Q: The target is an HNH nuclease domain-containing protein from Actinomycetes.

Target sequence: MNNPRRLNSARRNKLRARVLATYTHCHLCGKPVDKSLAGTVLPGAPEVDEIIPVSRGGNPYAFENCQLAHRACNRLKSNHTTAWARARLAQQPPELGAGRVNETSMW

Starting minibinder: VELLKRAMNKVVEATRSLSSAQEILREDGSDIADVIIGEISIAKAPLIRIYKLLDEEIVKRKAANQ

Backbone model:
Amino acid sequence: MNNPRRLNSARRNKLRARVLATYTHCHLCGKPVDKSLAGTVLPGAPEVDEIIPVSRGGNPYAFENCQLAHRACNRLKSNHTTAWARARLAQQPPELGAGRVNETSMW
Amino acid sequence: VELLKRAMNKVVEATRSLSSAQEILREDGSDIADVIIGEISIAKAPLIRIYKLLDEEIVKRKAANQ
């Protein structure tokens, strides 16, 4: 049985690259995403968000089901819907303060 | 709101069925199967838009009841 929750890393990486190349703003809060933060755990880091969540049957390999989000915004959404998260973020914008900190910035 | 949620679940089922067809075609692996997979992806886009519309209306109605 092909379990869609078992992500094929090659297919997922290709999709992630396409999402990051296609979009510039977080679809949840509407603010820009700093793509130099890719691979970090910073609140502003880019993540792929599924419009229909995988837990509800959404396809994690389908570009049409995927959007760009900040890590913090995506964590706020959790297992809720896009409209739910957008409503919450419109009232309480995300805390992205350290999202622009350069990890190689030294003394 | 319950009728909208039931409709939303049907839209999700429709997208899952189309995704299953794509996976079957990937097992075929032919060039024509790849073309058909692409056409199915195009067909899924409006279903995703319908899902988003239902999501938005459900949230609006819940907020109006608060």

A: All structures and outcomes here are computed predictions, and none has been tested by experiment.

Q: What does the swap I48L do in the first round?

A: The binder's I48, on helix 2, sits against target I51, I52, E64 and N65. Leucine is disfavored by the calculation, so the starting sequence remains the working design. The variant has no reliable placement on the target. Since both side chains are equally large and hydrophobic, the site probably prefers isoleucine's branching.

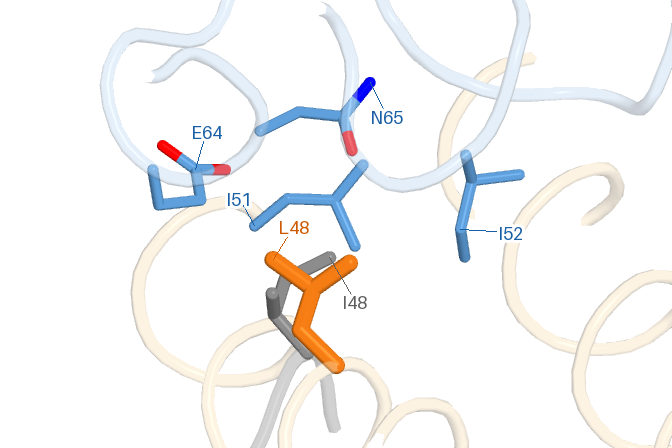
I48L beside target I51, I52, E64 and N65, with the old side chain gray, the new one orange and target residues blue. Only one of the repeated predictions is pictured each time, with dashes for its possible hydrogen bonds; a bond that most other predictions lack is treated as absent in the text.

Q: What about D55H?

A: Binder D55, on helix 2, hydrogen bonds to target T81 and the backbone of T82 and A83, and rests against T81 and A83. The swap is a large predicted loss and is dropped. Its binding geometry is uncertain. Aspartate suits the exposed backbone NH groups at the start of a helix, a role histidine likely fills poorly.

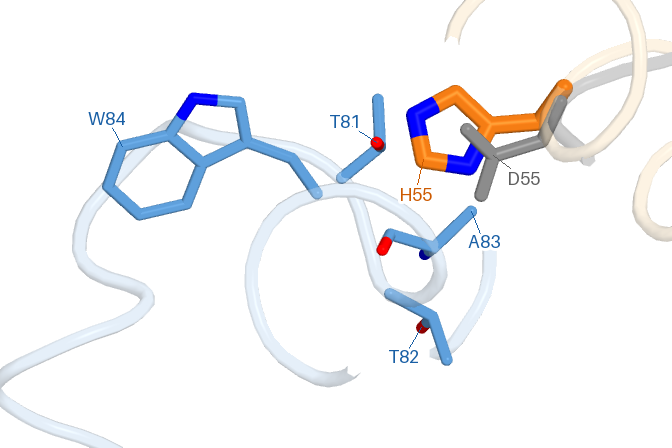
D55H overlaid on the earlier design's pose, near target T81, T82, A83 and W84.

Q: How does Y51M fare?

A: The binder's Y51, also on helix 2, lies against target I51 and I52. Computed binding goes down sharply, so tyrosine stays. No dependable pose emerges, but a flexible methionine may cover those isoleucines less well than a broad, rigid ring.

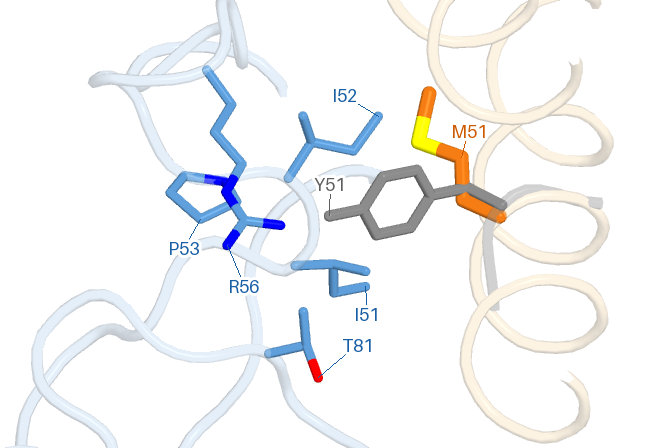
Y51M overlaid on the earlier design's pose, near target I51, I52, P53 and R56.

Q: And K44I?

A: Binder K44, on helix 2, touches target E64 and forms a salt bridge with it. Isoleucine brings a predicted gain and joins the working design. It still touches E64, without the charge pair, and binder S19 now nestles against target N59. An exposed salt bridge is often worth little, and a less flexible side chain may make this contact more cheaply.

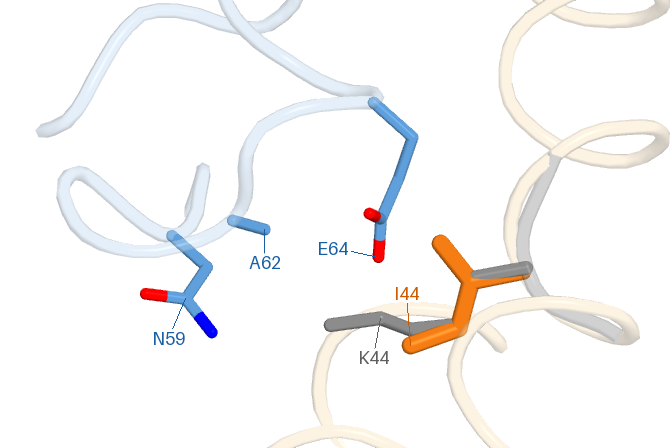
K44I with target N59, A62 and E64.

Q: What happens with Y51Q?

A: In the working design, binder Y51 covers target I51 and I52 and also hydrogen bonds to target R56. The calculation strongly disfavors glutamine, which is set aside. The variant cannot be placed with confidence. Alongside the methionine result, this suggests that neither a greasy chain nor a polar one can replace the ring.

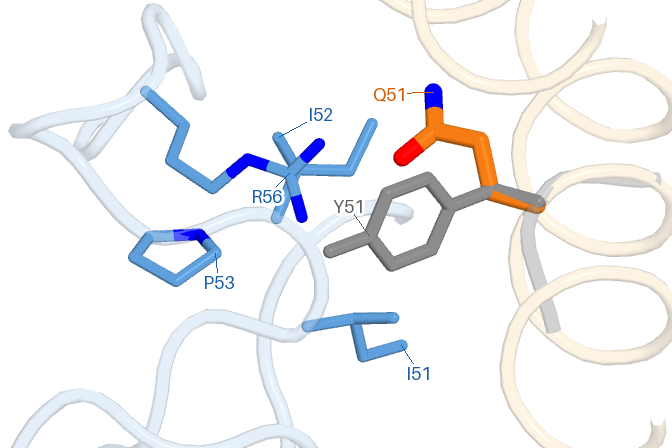
Y51Q on the earlier design's pose, with target I51, I52, P53 and R56.

Q: Where does I48D lead?

A: Binder I48 still meets target I51, I52, E64 and N65. The predicted loss is large, and isoleucine stays. There is no trustworthy pose to read, though aspartate would presumably bury a charge against hydrophobic residues and close to the negative E64.

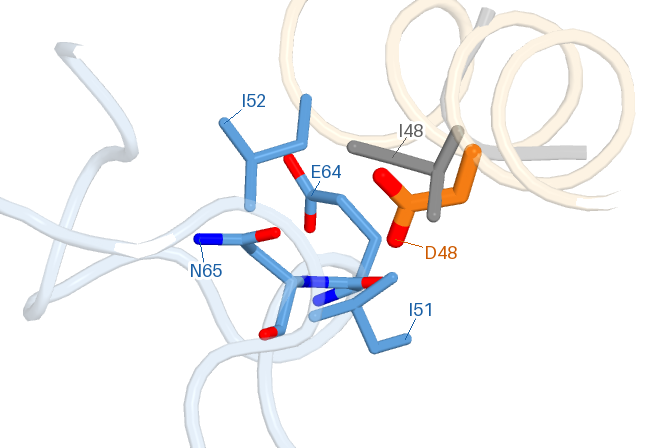
I48D on the earlier design's pose, with target I51, I52, E64 and N65.

Q: What comes of R26E?

A: Binder R26, on helix 1, leans on target R11, putting like charges close together. Computed binding goes down, so the swap is not kept. The new E26 forms a salt bridge with R11, and binder T15 gains contact with target I52, but binder E23 loses its own bridge to R11. The new pair seems to displace an existing one instead of adding to it.

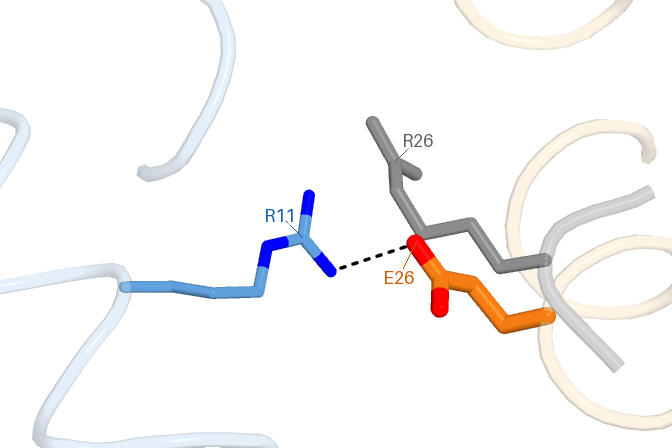
R26E beside target R11.

Q: And E23D?

A: E23 is the helix 1 residue that forms the binder's salt bridge with target R11. The prediction is essentially unchanged, and the working design keeps glutamate. Aspartate makes the same bridge, which suggests that charge matters more here than length.

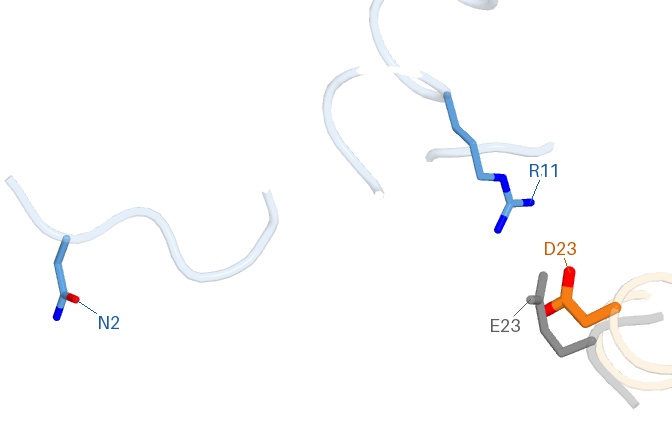
E23D with target N2 and R11.

Q: How does the round with Q22H go?

A: Binder Q22, on helix 1, only grazes target N59. Histidine is a predicted loss and is left out. It makes no consistent target contact. Elsewhere, binder E56 gains a salt bridge to target R86, while binder I44 loses touch with target E64. A small shift of the whole binder could be responsible, but the contacts give no clear explanation.

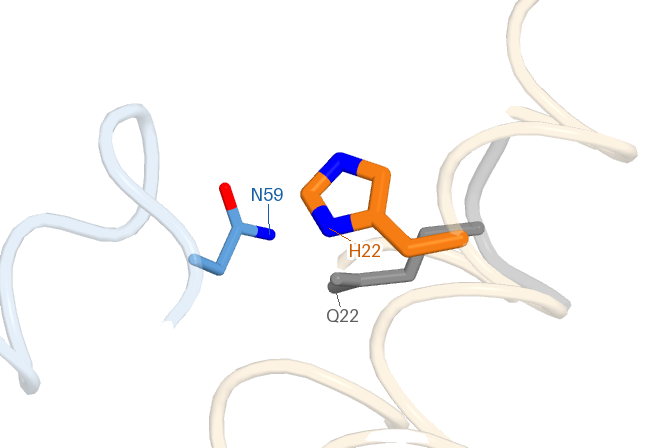
Q22H near target N59.

Q: What does D55M do?

A: Binder D55 holds its hydrogen bonds to target T81 and the backbone of T82 and A83. Methionine is heavily disfavored by the calculation, so aspartate remains. The bound arrangement is unresolved. Methionine cannot reproduce those bonds, and together with histidine it points to a need for a compact hydrogen bond acceptor.

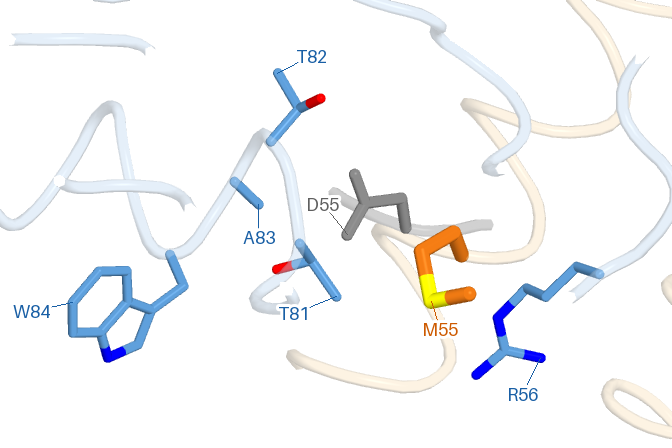
D55M with target R56, T81, T82, A83 and W84.

Q: What about K52Q?

A: The binder's K52, on helix 2, rests on target I51. Computed binding goes up, and glutamine enters the working design alongside I44. Q52 keeps the I51 contact, and binder V12 now reaches target G57. Binder S19 and R26 lose their close fit against target N59 and R11, respectively, and binder Y51 loses its hydrogen bond to target R56. These mixed changes do not explain the gain, though a neutral side chain may sit more easily beside an isoleucine.

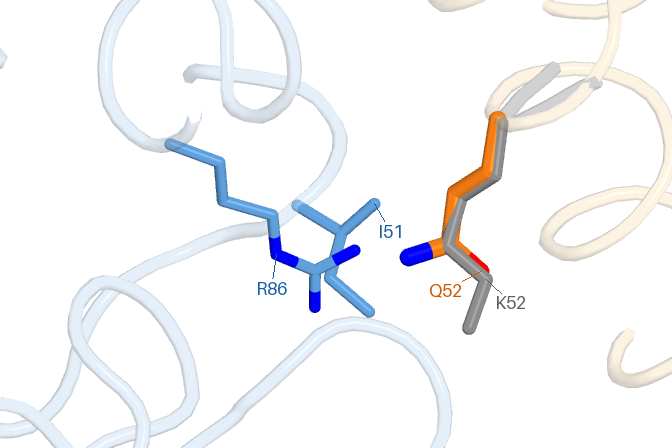
K52Q with target I51 and R86.

Q: How does V12Y turn out?

A: Binder V12, on helix 1, fits against target I52 and G57. Tyrosine causes a large predicted loss and is discarded. No convincing placement results. Contact with a glycine means a close approach to the backbone, so there is probably no room for the ring.

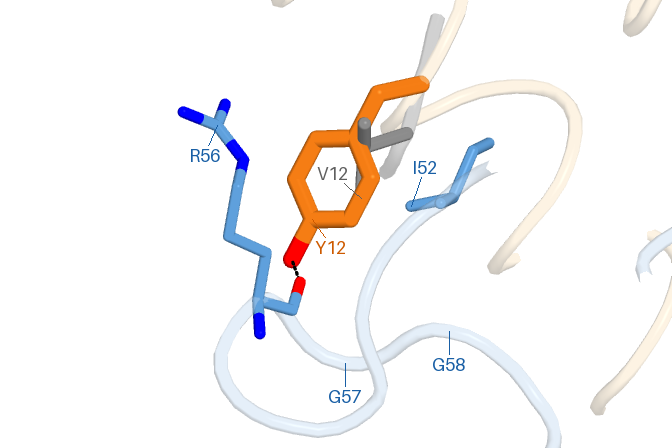
V12Y among target I52, R56, G57 and G58.

Q: And T15I?

A: The binder's T15, on helix 1, just brushes target I52. The calculation disfavors the swap, and threonine stays. Isoleucine also makes only a glancing contact. Meanwhile binder V12 leaves target G57, binder S19 loses its hydrogen bond to target N59, and binder I48 leaves target I52. The extra bulk may unsettle its neighbors while adding little itself.

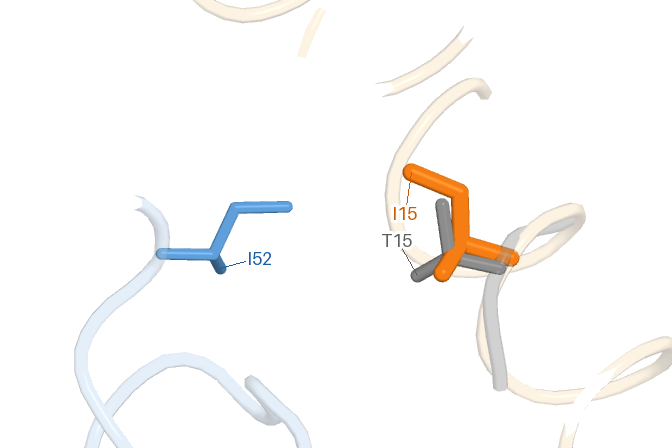
T15I beside target I52.

Q: What is the result of S41Y?

A: Binder S41, on helix 2, has only marginal contact with target E64. Computed binding goes down steeply, so serine is retained. Tyrosine reaches target Y61 and A62, while binder R26 gains contact with target R11 and binder A45 with target E64. These additions leave the loss unexplained, and show that a broader interface need not be a more favorable one.

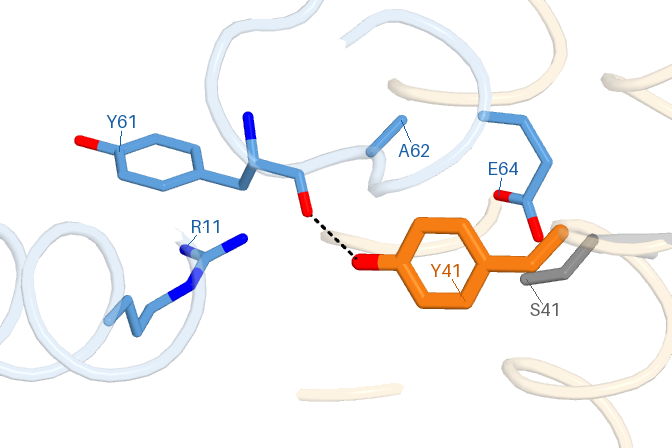
S41Y with target R11, Y61, A62 and E64.

Q: What happens with S19K?

A: Binder S19, on helix 1, hydrogen bonds to target N59. Lysine is strongly disfavored by the calculation and is not carried forward. It lies against N59 without that bond. Binder N9 gains a hydrogen bond to target R56 and binder A45 meets target E64, but binder V12 parts from target G57. The missing bond to N59 and the added positive charge are both plausible causes.

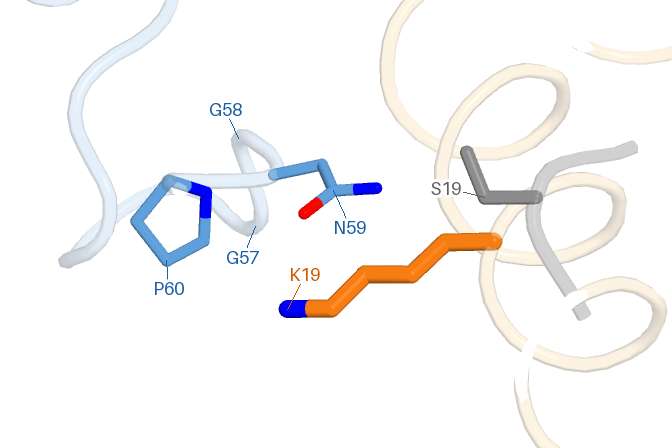
S19K with target G57, G58, N59 and P60.

Q: How about R26D?

A: Binder R26 is still near the like charge of target R11, though no longer pressed against it. The result is a large predicted loss, and arginine stays. Aspartate finds no lasting partner, binder E23 loses its bridge to R11, and binder V12 loses target G57. Both acidic swaps here break the E23 bridge, and aspartate may suffer more because it supplies no replacement.

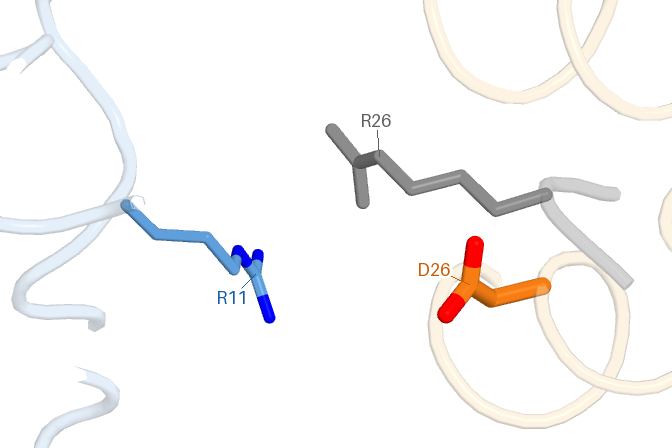
R26D beside target R11.

Q: What does E56R change?

A: The binder's E56, on helix 2, lightly touches target A83 and R86. Computed binding holds about level, so the working design keeps glutamate. The new arginine merely skims A83. This position is probably too peripheral for its charge to matter much.

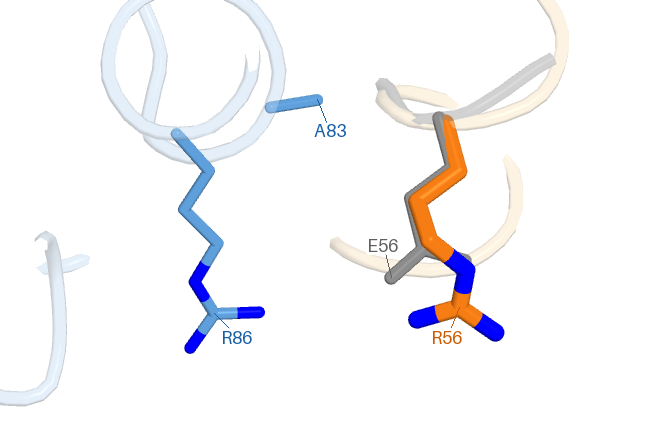
E56R with target A83 and R86.

Q: And S19D?

A: Binder S19 has its hydrogen bond to target N59. Aspartate is favored by the calculation and joins the working design. It keeps a hydrogen bond to N59 and also fits closely against it. Lysine made contact without the bond, so a short side chain that does both appears to suit this spot.

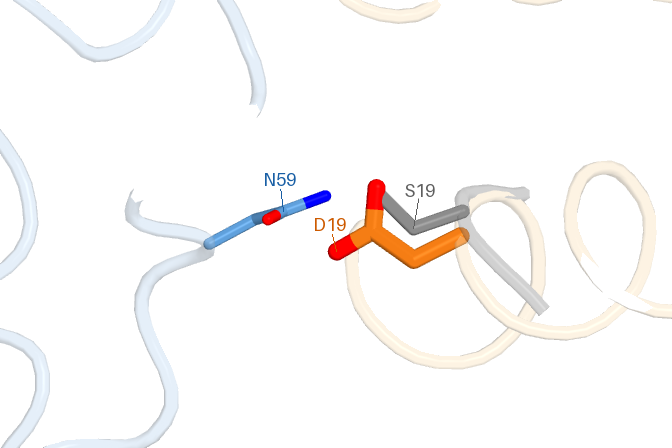
S19D beside target N59.

Q: Which design comes out best overall?

A: The one carrying K44I+K52Q+S19D, which shows a large predicted gain over the start and has a confidently modelled interface.

Final sequence: VELLKRAMNKVVEATRSLDSAQEILREDGSDIADVIIGEISIAIAPLIRIYQLLDEEIVKRKAANQ

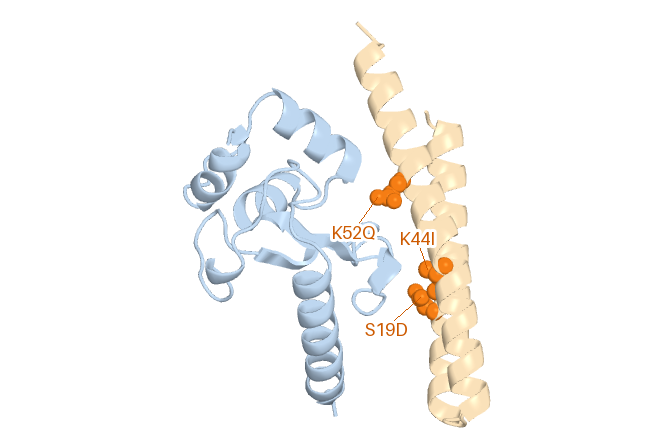
The whole final complex, with the target pale blue, the binder pale orange and the side chains changed by K44I+K52Q+S19D as orange spheres.

Q: What does this target want from a binder?

A: The predictions favor a closely fitted hydrophobic cover for target I51 and I52. The binder supplies it with isoleucine at 48, an aromatic ring at 51 and a small valine at 12. They also favor aspartate at binder 55, bonding to target T81 and the backbone of T82 and A83. Binder V59 against target A83 and W84, and binder R16 against target G57, persist in the final design, but neither is varied.

Around that core, the calculation prefers aspartate at binder 19 for target N59, and isoleucine at 44 and glutamine at 52 over the original lysines. Either acidic residue serves at binder 23 to pair with target R11, and binder 56 tolerates a charge reversal.

The predictions argue against replacing binder I48, Y51 or D55, adding bulk at 12, 15 or 41, and placing lysine at 19 or histidine at 22. They also disfavor an acid at binder 26, which looks like a natural partner for target R11 but costs the salt bridge already there.